Client: The target is competence protein ComEA from an Oceanospirillaceae bacterium: MKFIPFISALCLSLMLSWSPLSFGAGESINLNTANAQEIAEALSGVGPVKALAIIALRDELGGFTDINQLLKVKGIGVSTIQRIGEQIVLE

The starting nanobody, numbered sequentially, is: QVQLQESGGGLVQPGGSLRLSCAASGRINDSGLMGWFRQAPGKGREFVASIRLSDGGTDYTDSVKGRFTISRDNAKNTMYLQMNNLKPEDTATYYCARTYVNIPLRGSDDWVHWGQGTQVTVSS

A model of the two together, with the target as the first chain:
Amino acid sequence: MKFIPFISALCLSLMLSWSPLSFGAGESINLNTANAQEIAEALSGVGPVKALAIIALRDELGGFTDINQLLKVKGIGVSTIQRIGEQIVLE
Amino acid sequence: QVQLQESGGGLVQPGGSLRLSCAASGRINDSGLMGWFRQAPGKGREFVASIRLSDGGTDYTDSVKGRFTISRDNAKNTMYLQMNNLKPEDTATYYCARTYVNIPLRGSDDWVHWGQGTQVTVSS
């Protein structure tokens, strides 16, 4: 019955939407291991260009030890540090 | 979701002492500052003291230097304000606060997380 496949697809869509998106919301990000896509998706006000610049700085420094090192990235200032600071891990 | 909770306020006579505590939960890094502000009735929040989490560097407003000491425990989840030689003008609600930048900041608008406050009353 075509009606039953529709109900199953709807339930599956809800489970998929719940699982991937709900678990990722509001979690911390490790700037010493994350890739550019993860950084850009996790950090408000940090788009793809800034995310690549963060990774370039990470490579130059041999890893971050303090969130304030991000101030060397063009377009990252005090307001950005204050906004993103609670979600950053440096391990 | 950093949460800050103050404790240790109370009523004390002039010349007395109190120690305030600020318990922090949800902290996942040691970047930036923690500090204390105070607010007397009808006034804005005034900076009292701060400590930089990376190196323990401290800053004090002039009116409390030599009387108040900010410190942090070895587990780095509790900050303290030891208040000695208390004066009536120290009467206020005291707030614990957190920011993520390392520069010494004294303006309340520069601080991101706040506790709910603890009352300190100094009266004869």

Consultant: All structures and binding effects here are predicted; none are measured.

Client: Does the nanobody lose or gain affinity with I28L and V112E?

Consultant: Neither, as predicted. In CDR1, Leu28 rests against target Gln87 and Val89, whereas Ile28 has no lasting contact. In CDR3, Glu112 lies against target Gln82 as valine does, but the binder's Thr99 and Tyr100 backbone lose their hydrogen bonds to Gln82. The gains and losses may cancel. The starting design remains the parent, the best so far.

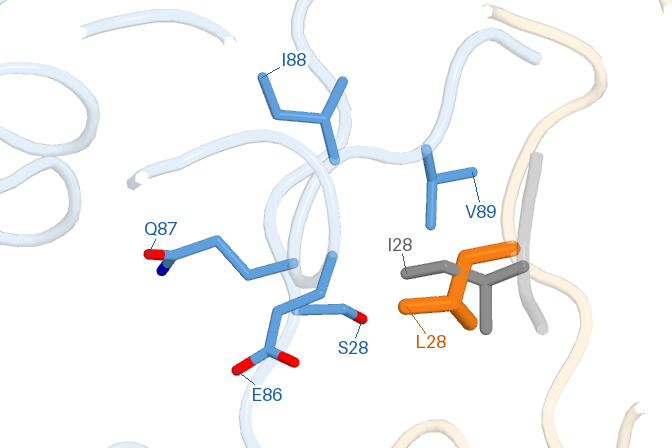
I28L near target Gln87 and Val89, with the old side chain gray, the new one orange and target residues blue. Each close-up shows one of several predicted models, with close polar atoms joined by dashes; a bond that most other predictions lack is treated as absent in the text.

Client: Is binding preserved with N29L, S31R and V101Q?

Consultant: No, predicted binding falls sharply, with no reliable placement on the target. In the parent's CDR1, Asn29 hydrogen-bonds to the backbone of target Gly85 and Ile88, and Ser31 to target Asp66 and the Ile67 backbone. Leucine's side chain cannot make such bonds, and arginine may be too long. Glutamine also brings a polar group to where CDR3's Val101 meets target Val78, Ile81 and Gln82.

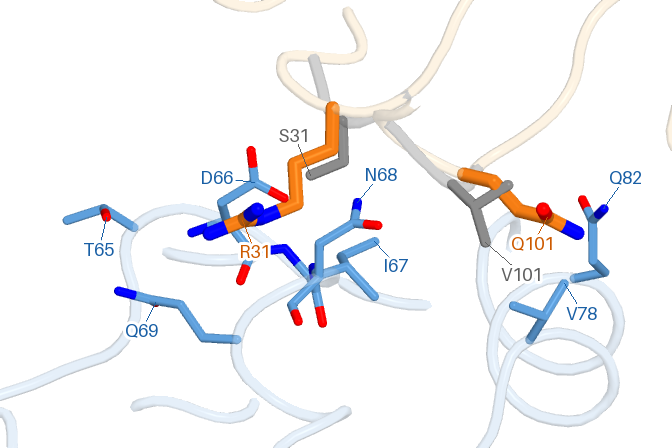
V101Q and S31R laid onto the parent's pose, near target Asp66, Ile67, Val78 and Gln82.

Client: Would skipping the variant with N29T, S54R and N102R mean missing a better binder?

Consultant: No, it is predicted to bind far worse and has no dependable pose. Asn102 in the parent's CDR3 hydrogen-bonds to target Asp66 and, through its backbone, to Asn68; Ser54 in CDR2 only grazes Asp66. Arginines could complement that acid but may not fit, while Thr29 may fall short of the target backbone.

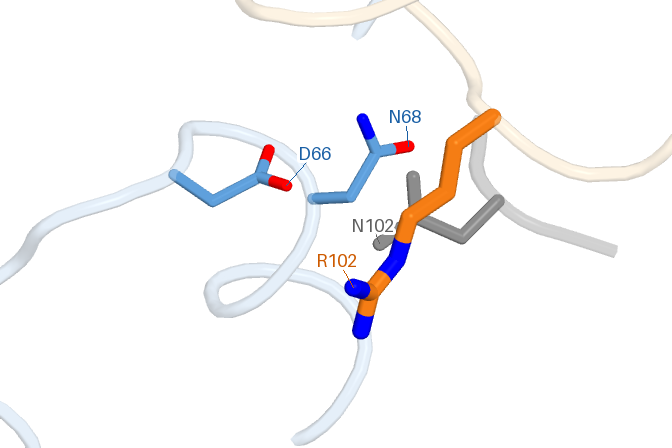
N102R beside target Asp66 and Asn68.

Client: Would S31K with V112Q hold the target more firmly?

Consultant: No, far less firmly in the prediction, which finds no convincing pose. Lysine replaces the small hydroxyl that bonds to target Asp66 and Ile67, and glutamine replaces the valine against target Gln82. Since the similarly shaped Glu112 is tolerated alongside I28L, I suspect Lys31 more.

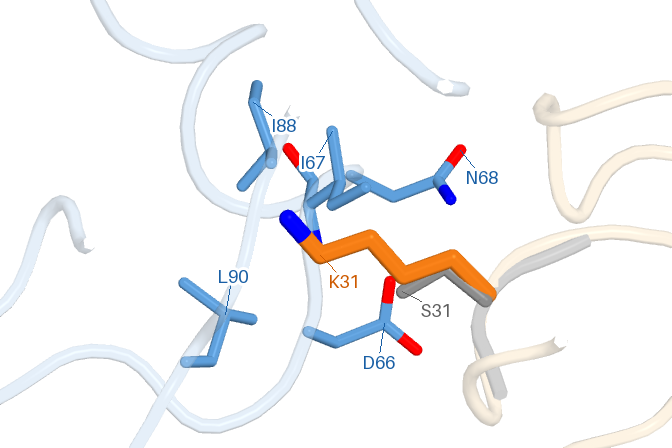
S31K laid onto the parent's pose, near target Asp66, Ile67 and Asn68.

Client: Compared with the parent, do N29S and Y100H improve binding?

Consultant: No, predicted binding declines steeply and the pose is uncertain. The parent's Tyr100 lies against target Gly85 and Glu86, its backbone bonding to Asn68 and Gln82. Histidine offers a smaller, more polar ring, and serine may be too short to reproduce Asn29's hydrogen bonds.

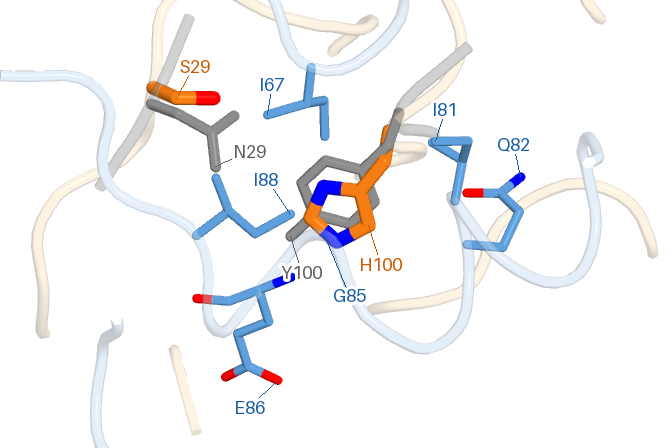
Y100H and N29S near target Ile67, Gly85, Glu86 and Ile88.

Client: Is affinity lost or gained with Y100R and D110P?

Consultant: Much is lost, by prediction, and no trustworthy pose emerges. Arginine trades the ring against target Gly85 for a flexible, charged chain. Asp110 in the parent's CDR3 bonds to target Gln82 through its backbone, which proline would constrain and deprive of its amide hydrogen.

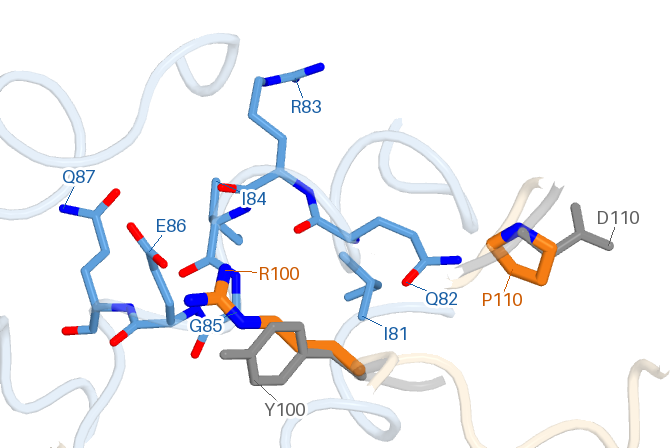
Y100R and D110P laid onto the parent's pose, near target Gln82, Gly85 and Glu86.

Client: Does the variant with G57S, Y100W and I103L preserve binding?

Consultant: It preserves and improves predicted binding, becoming the new parent. Trp100 keeps tyrosine's contacts and backbone bonds while also packing against target Ile67, Ile81 and Gln82. Its larger ring plausibly covers more hydrophobic surface, though the edits are not tested separately. Position 57 in CDR2 still makes no stable contact, and Leu103 in CDR3 now just brushes target Val78.

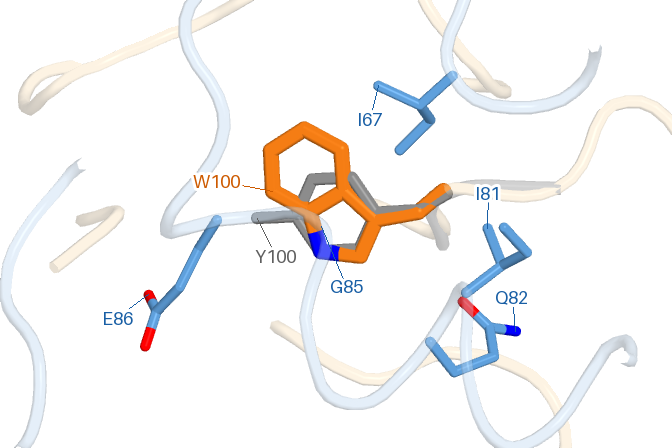
Y100W among target Ile67, Ile81, Gln82, Gly85 and Glu86.

Client: If I drop the W100S and V101S variant, do I miss a better binder?

Consultant: No, expected binding is far weaker, with no settled pose. The parent's Trp100 and Val101 together cover target Ile67, Val78 and Ile81. Two small, polar serines would probably leave that hydrophobic patch exposed.

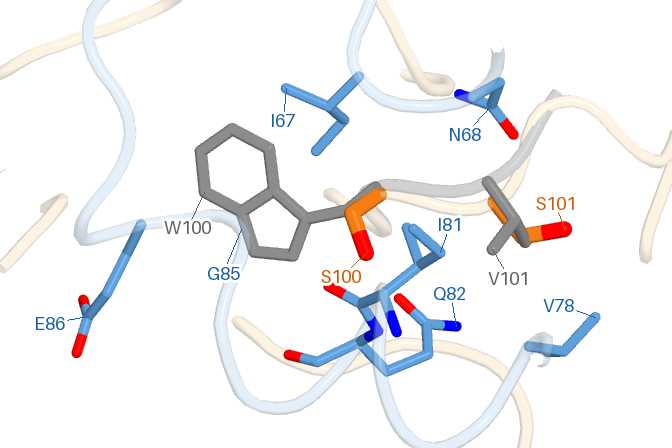
W100S and V101S laid onto the parent's pose, near target Ile67, Val78 and Ile81.

Client: Would W100T and H113N give a firmer hold?

Consultant: No, the predicted hold is much looser and the placement unreliable. Threonine cannot span target Ile67 to Glu86 as tryptophan does. Asparagine also removes the His113 ring that lies against target Glu86 at the end of CDR3, so both edits may cost packing.

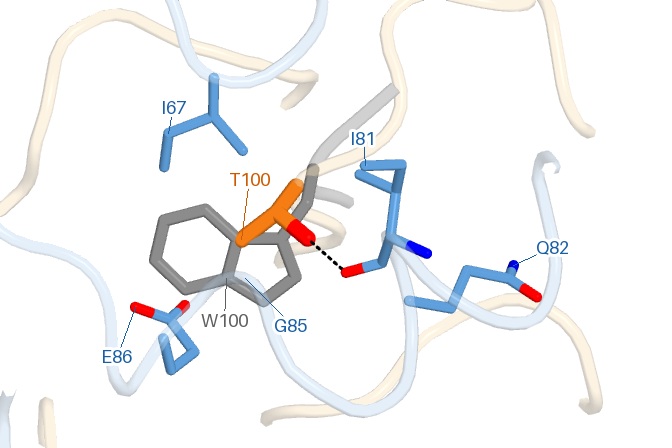
W100T near target Ile67, Ile81 and Glu86.

Client: Is binding better than the parent's with L33A and W111Y?

Consultant: Yes, predicted binding improves, and both edits carry forward. Neither position 33 in CDR1 nor 111 in CDR3 contacts the target steadily, before or after. The binder's Arg27 does gain packing against target Val89. Smaller side chains may let the loops settle differently, but that is an inference.

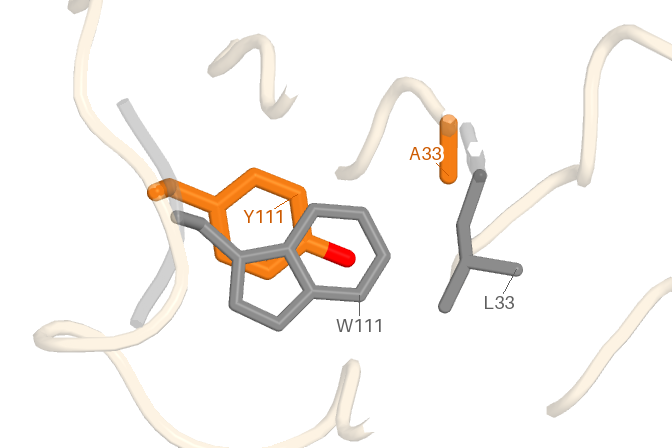
L33A and W111Y, with no target residue close enough to be drawn.

Client: Do S31D, S54H and V112P lower or raise affinity?

Consultant: They lower predicted affinity greatly, leaving no credible pose. Asp31 puts a negative charge where serine bonds to target Asp66, which probably repels it. His54 adds bulk near the same acid, and Pro112 may distort the backbone where valine meets target Gln82.

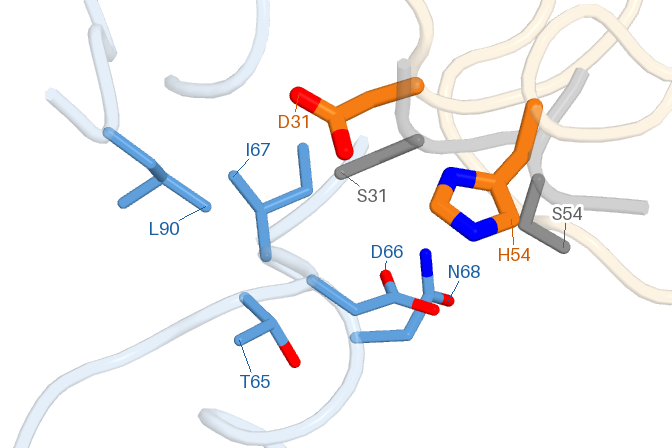
S31D and S54H near target Thr65, Asp66 and Ile67.

Client: Does binding survive T99D and V101L?

Consultant: No, it is computed to be much reduced, and the pose is unresolved. Aspartate replaces the Thr99 hydroxyl that bonds to target Gln82 with a charged group. Leucine stays hydrophobic but branches farther from the backbone than valine, so it may fit target Val78 and Ile81 differently.

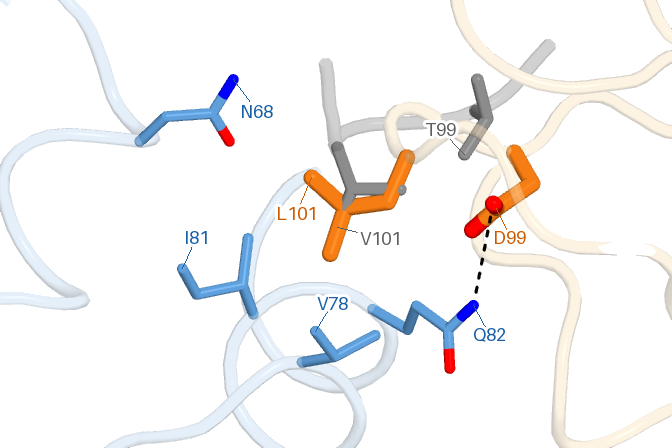
V101L and T99D near target Val78, Ile81 and Gln82.

Client: Would leaving out the S31I and T99F variant cost me a better binder?

Consultant: No, its predicted binding is far poorer, without a reliable pose. Each edit swaps a small hydroxyl side chain for a larger hydrophobic one. That removes the groups bonding to target Asp66, Ile67 and Gln82, and may crowd both sites.

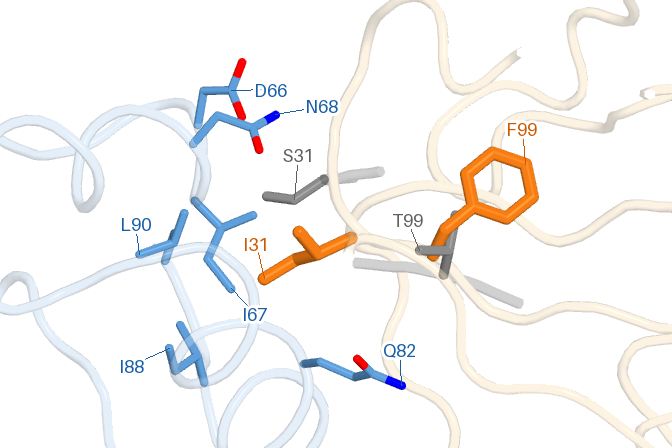
S31I and T99F near target Asp66, Ile67 and Gln82.

Client: With W100Y and P104I, would the nanobody grip more firmly?

Consultant: No, far less firmly, as modelled. Tyr100 loses tryptophan's packing on target Ile67 and its backbone bond to Asn68. The binder's Ser31 loses its hydrogen bonds and Arg27 leaves target Val89, although Val2 gains contact with target Glu86. Position 104 has no steady contact either way, but the starting design accommodates tyrosine, so losing a proline that shapes CDR3 may contribute.

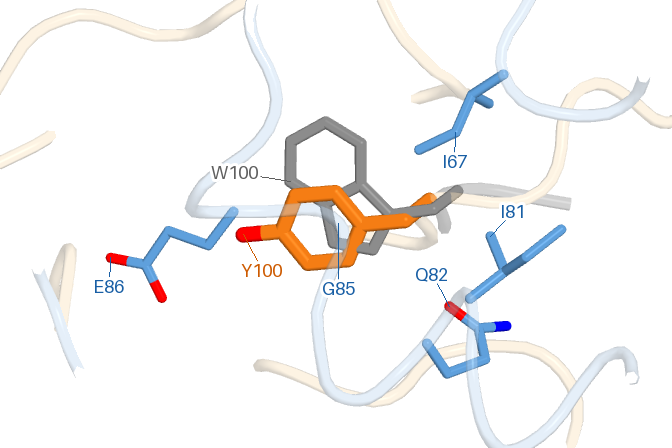
W100Y near target Ile67, Ile81 and Gly85.

Client: Do T99L, W100N and D110R improve on the parent's binding?

Consultant: No, predicted binding drops heavily, with no clear placement. All three positions hydrogen-bond to target Gln82 in the parent. Leucine removes the hydroxyl, asparagine gives up the broad ring, and arginine reverses the charge at 110. Their separate effects are unknown.

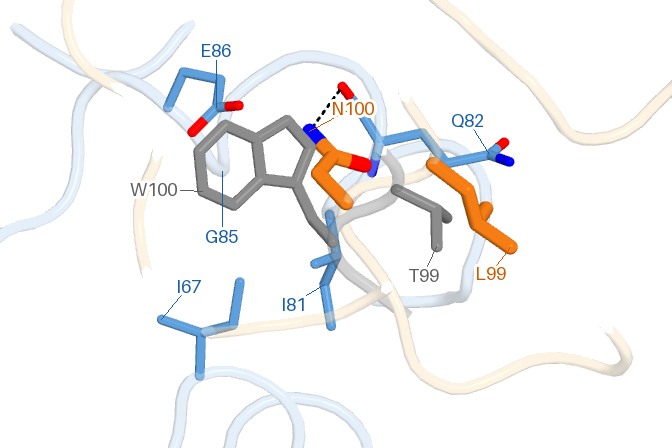
W100N and T99L near target Ile81, Gln82 and Gly85.

Client: Does affinity fall or rise with W100F, V101L and P104W?

Consultant: It falls a long way in the prediction. Phe100 keeps the backbone bonds but misses target Ile67, while Leu101 touches the same residues as valine. Trp104 makes no lasting contact. Again the binder's Val2 gains target Glu86, Arg27 loses Val89 and Ser31 loses its bond to Asp66. That recurring shift could reflect the smaller ring, the missing proline or both.

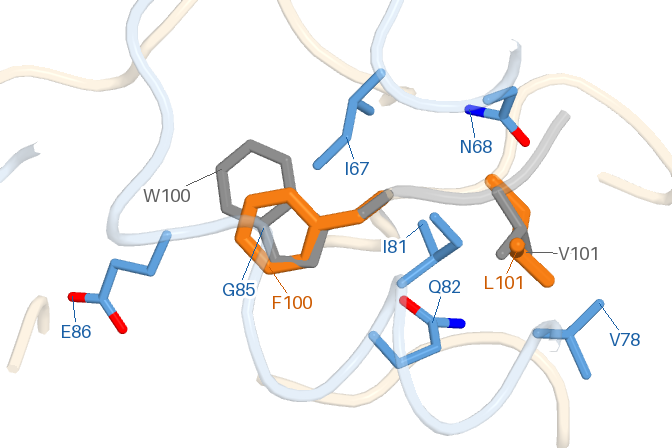
W100F and V101L near target Ile67, Val78 and Ile81.

Client: Is binding maintained with V101I and V112N?

Consultant: No, predicted binding is reduced. Ile101 retains valine's contacts with target Val78, Ile81 and Gln82. Asn112 stays against Gln82 and adds a hydrogen bond to its backbone, while the binder's Arg27 loses target Val89. The new bond may not repay the cost of taking an amide out of water, but the contacts leave the cause unclear.

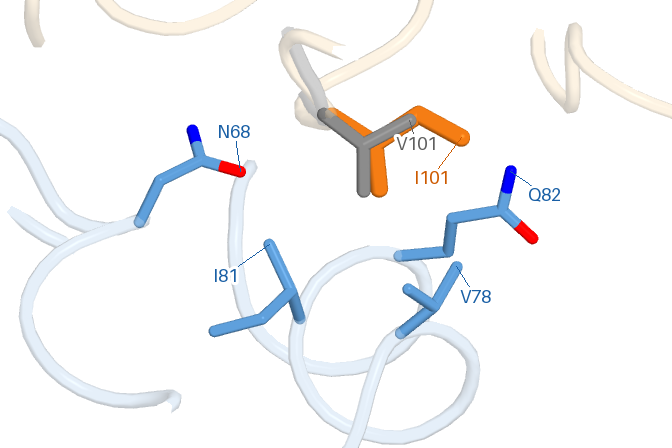
V101I near target Val78, Ile81 and Gln82.

Client: Do I miss a better binder by setting aside W100H, V101N and N102L?

Consultant: No, that variant is expected to bind far worse and finds no convincing pose. It puts polar side chains against target Ile67, Val78 and Ile81, and a hydrophobic one where Asn102 bonds to target Asp66. That probably mismatches both surfaces.

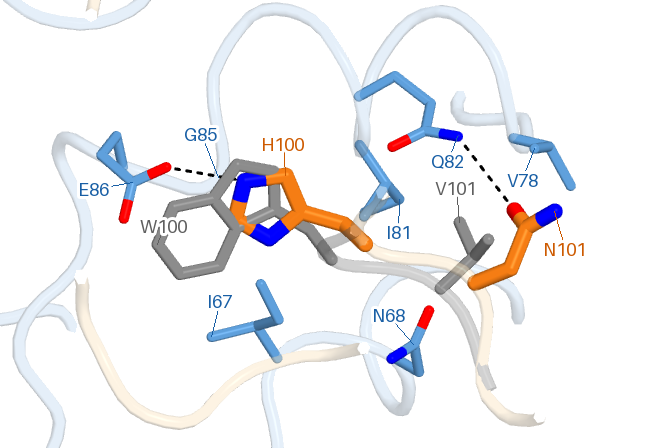
W100H and V101N near target Ile67, Val78 and Ile81.

Client: Would I28K with V101I hold the target more tightly?

Consultant: Yes, more tightly by prediction, and both edits are kept. Lys28, like Ile28, has no stable target contact. Ile101 meets target Val78, Ile81 and Gln82 as before, keeping valine's branching while adding a carbon that may fill the space better. Neither edit is isolated, but the contrast suggests V112N is the liability in the earlier pairing.

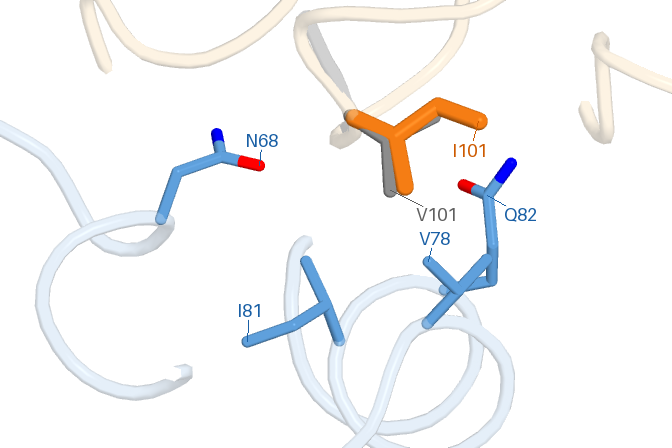
V101I beside target Asn68, Val78, Ile81 and Gln82.

Client: Which design is best overall?

Consultant: This latest one, carrying I28K, L33A, G57S, Y100W, V101I, I103L and W111Y. It has a confidently modelled interface and far better predicted binding than the start: QVQLQESGGGLVQPGGSLRLSCAASGRKNDSGAMGWFRQAPGKGREFVASIRLSDGSTDYTDSVKGRFTISRDNAKNTMYLQMNNLKPEDTATYYCARTWINLPLRGSDDYVHWGQGTQVTVSS

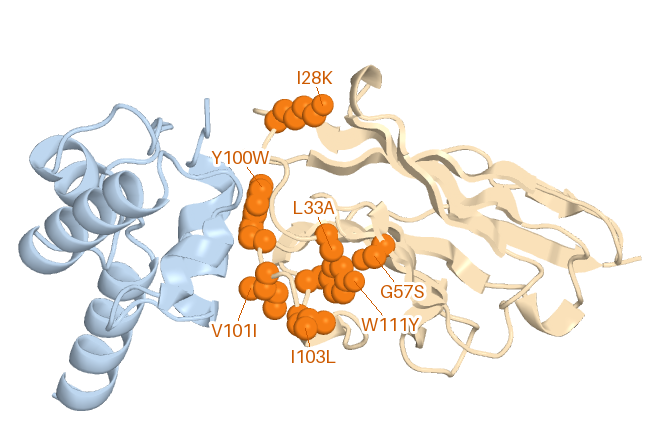
The final complex, with the target pale blue, the binder pale orange and side chains that differ from the start as orange spheres.

Client: What does this target want from a binder?

Consultant: The predictions favor a hydrophobic center with small polar side chains around it. On the binder, that means a broad aromatic at 100, best tryptophan, and isoleucine or valine at 101, together covering target Ile67, Val78 and Ile81. Around them, they favor Asn29 bonding to the backbone of target Gly85 and Ile88, Ser31 and Asn102 to target Asp66, and Thr99 to target Gln82. Backbone bonds from binder positions 100, 102 and 110 secure target Asn68 and Gln82, with Val112 resting against the latter.

They disfavor small or polar replacements at 100 and 101, bulk or charge at 31 and 99, replacing Asn29, Asn102 or Pro104, and adding proline at 110 or 112. Every variant combines edits, so these preferences for individual positions remain inferences.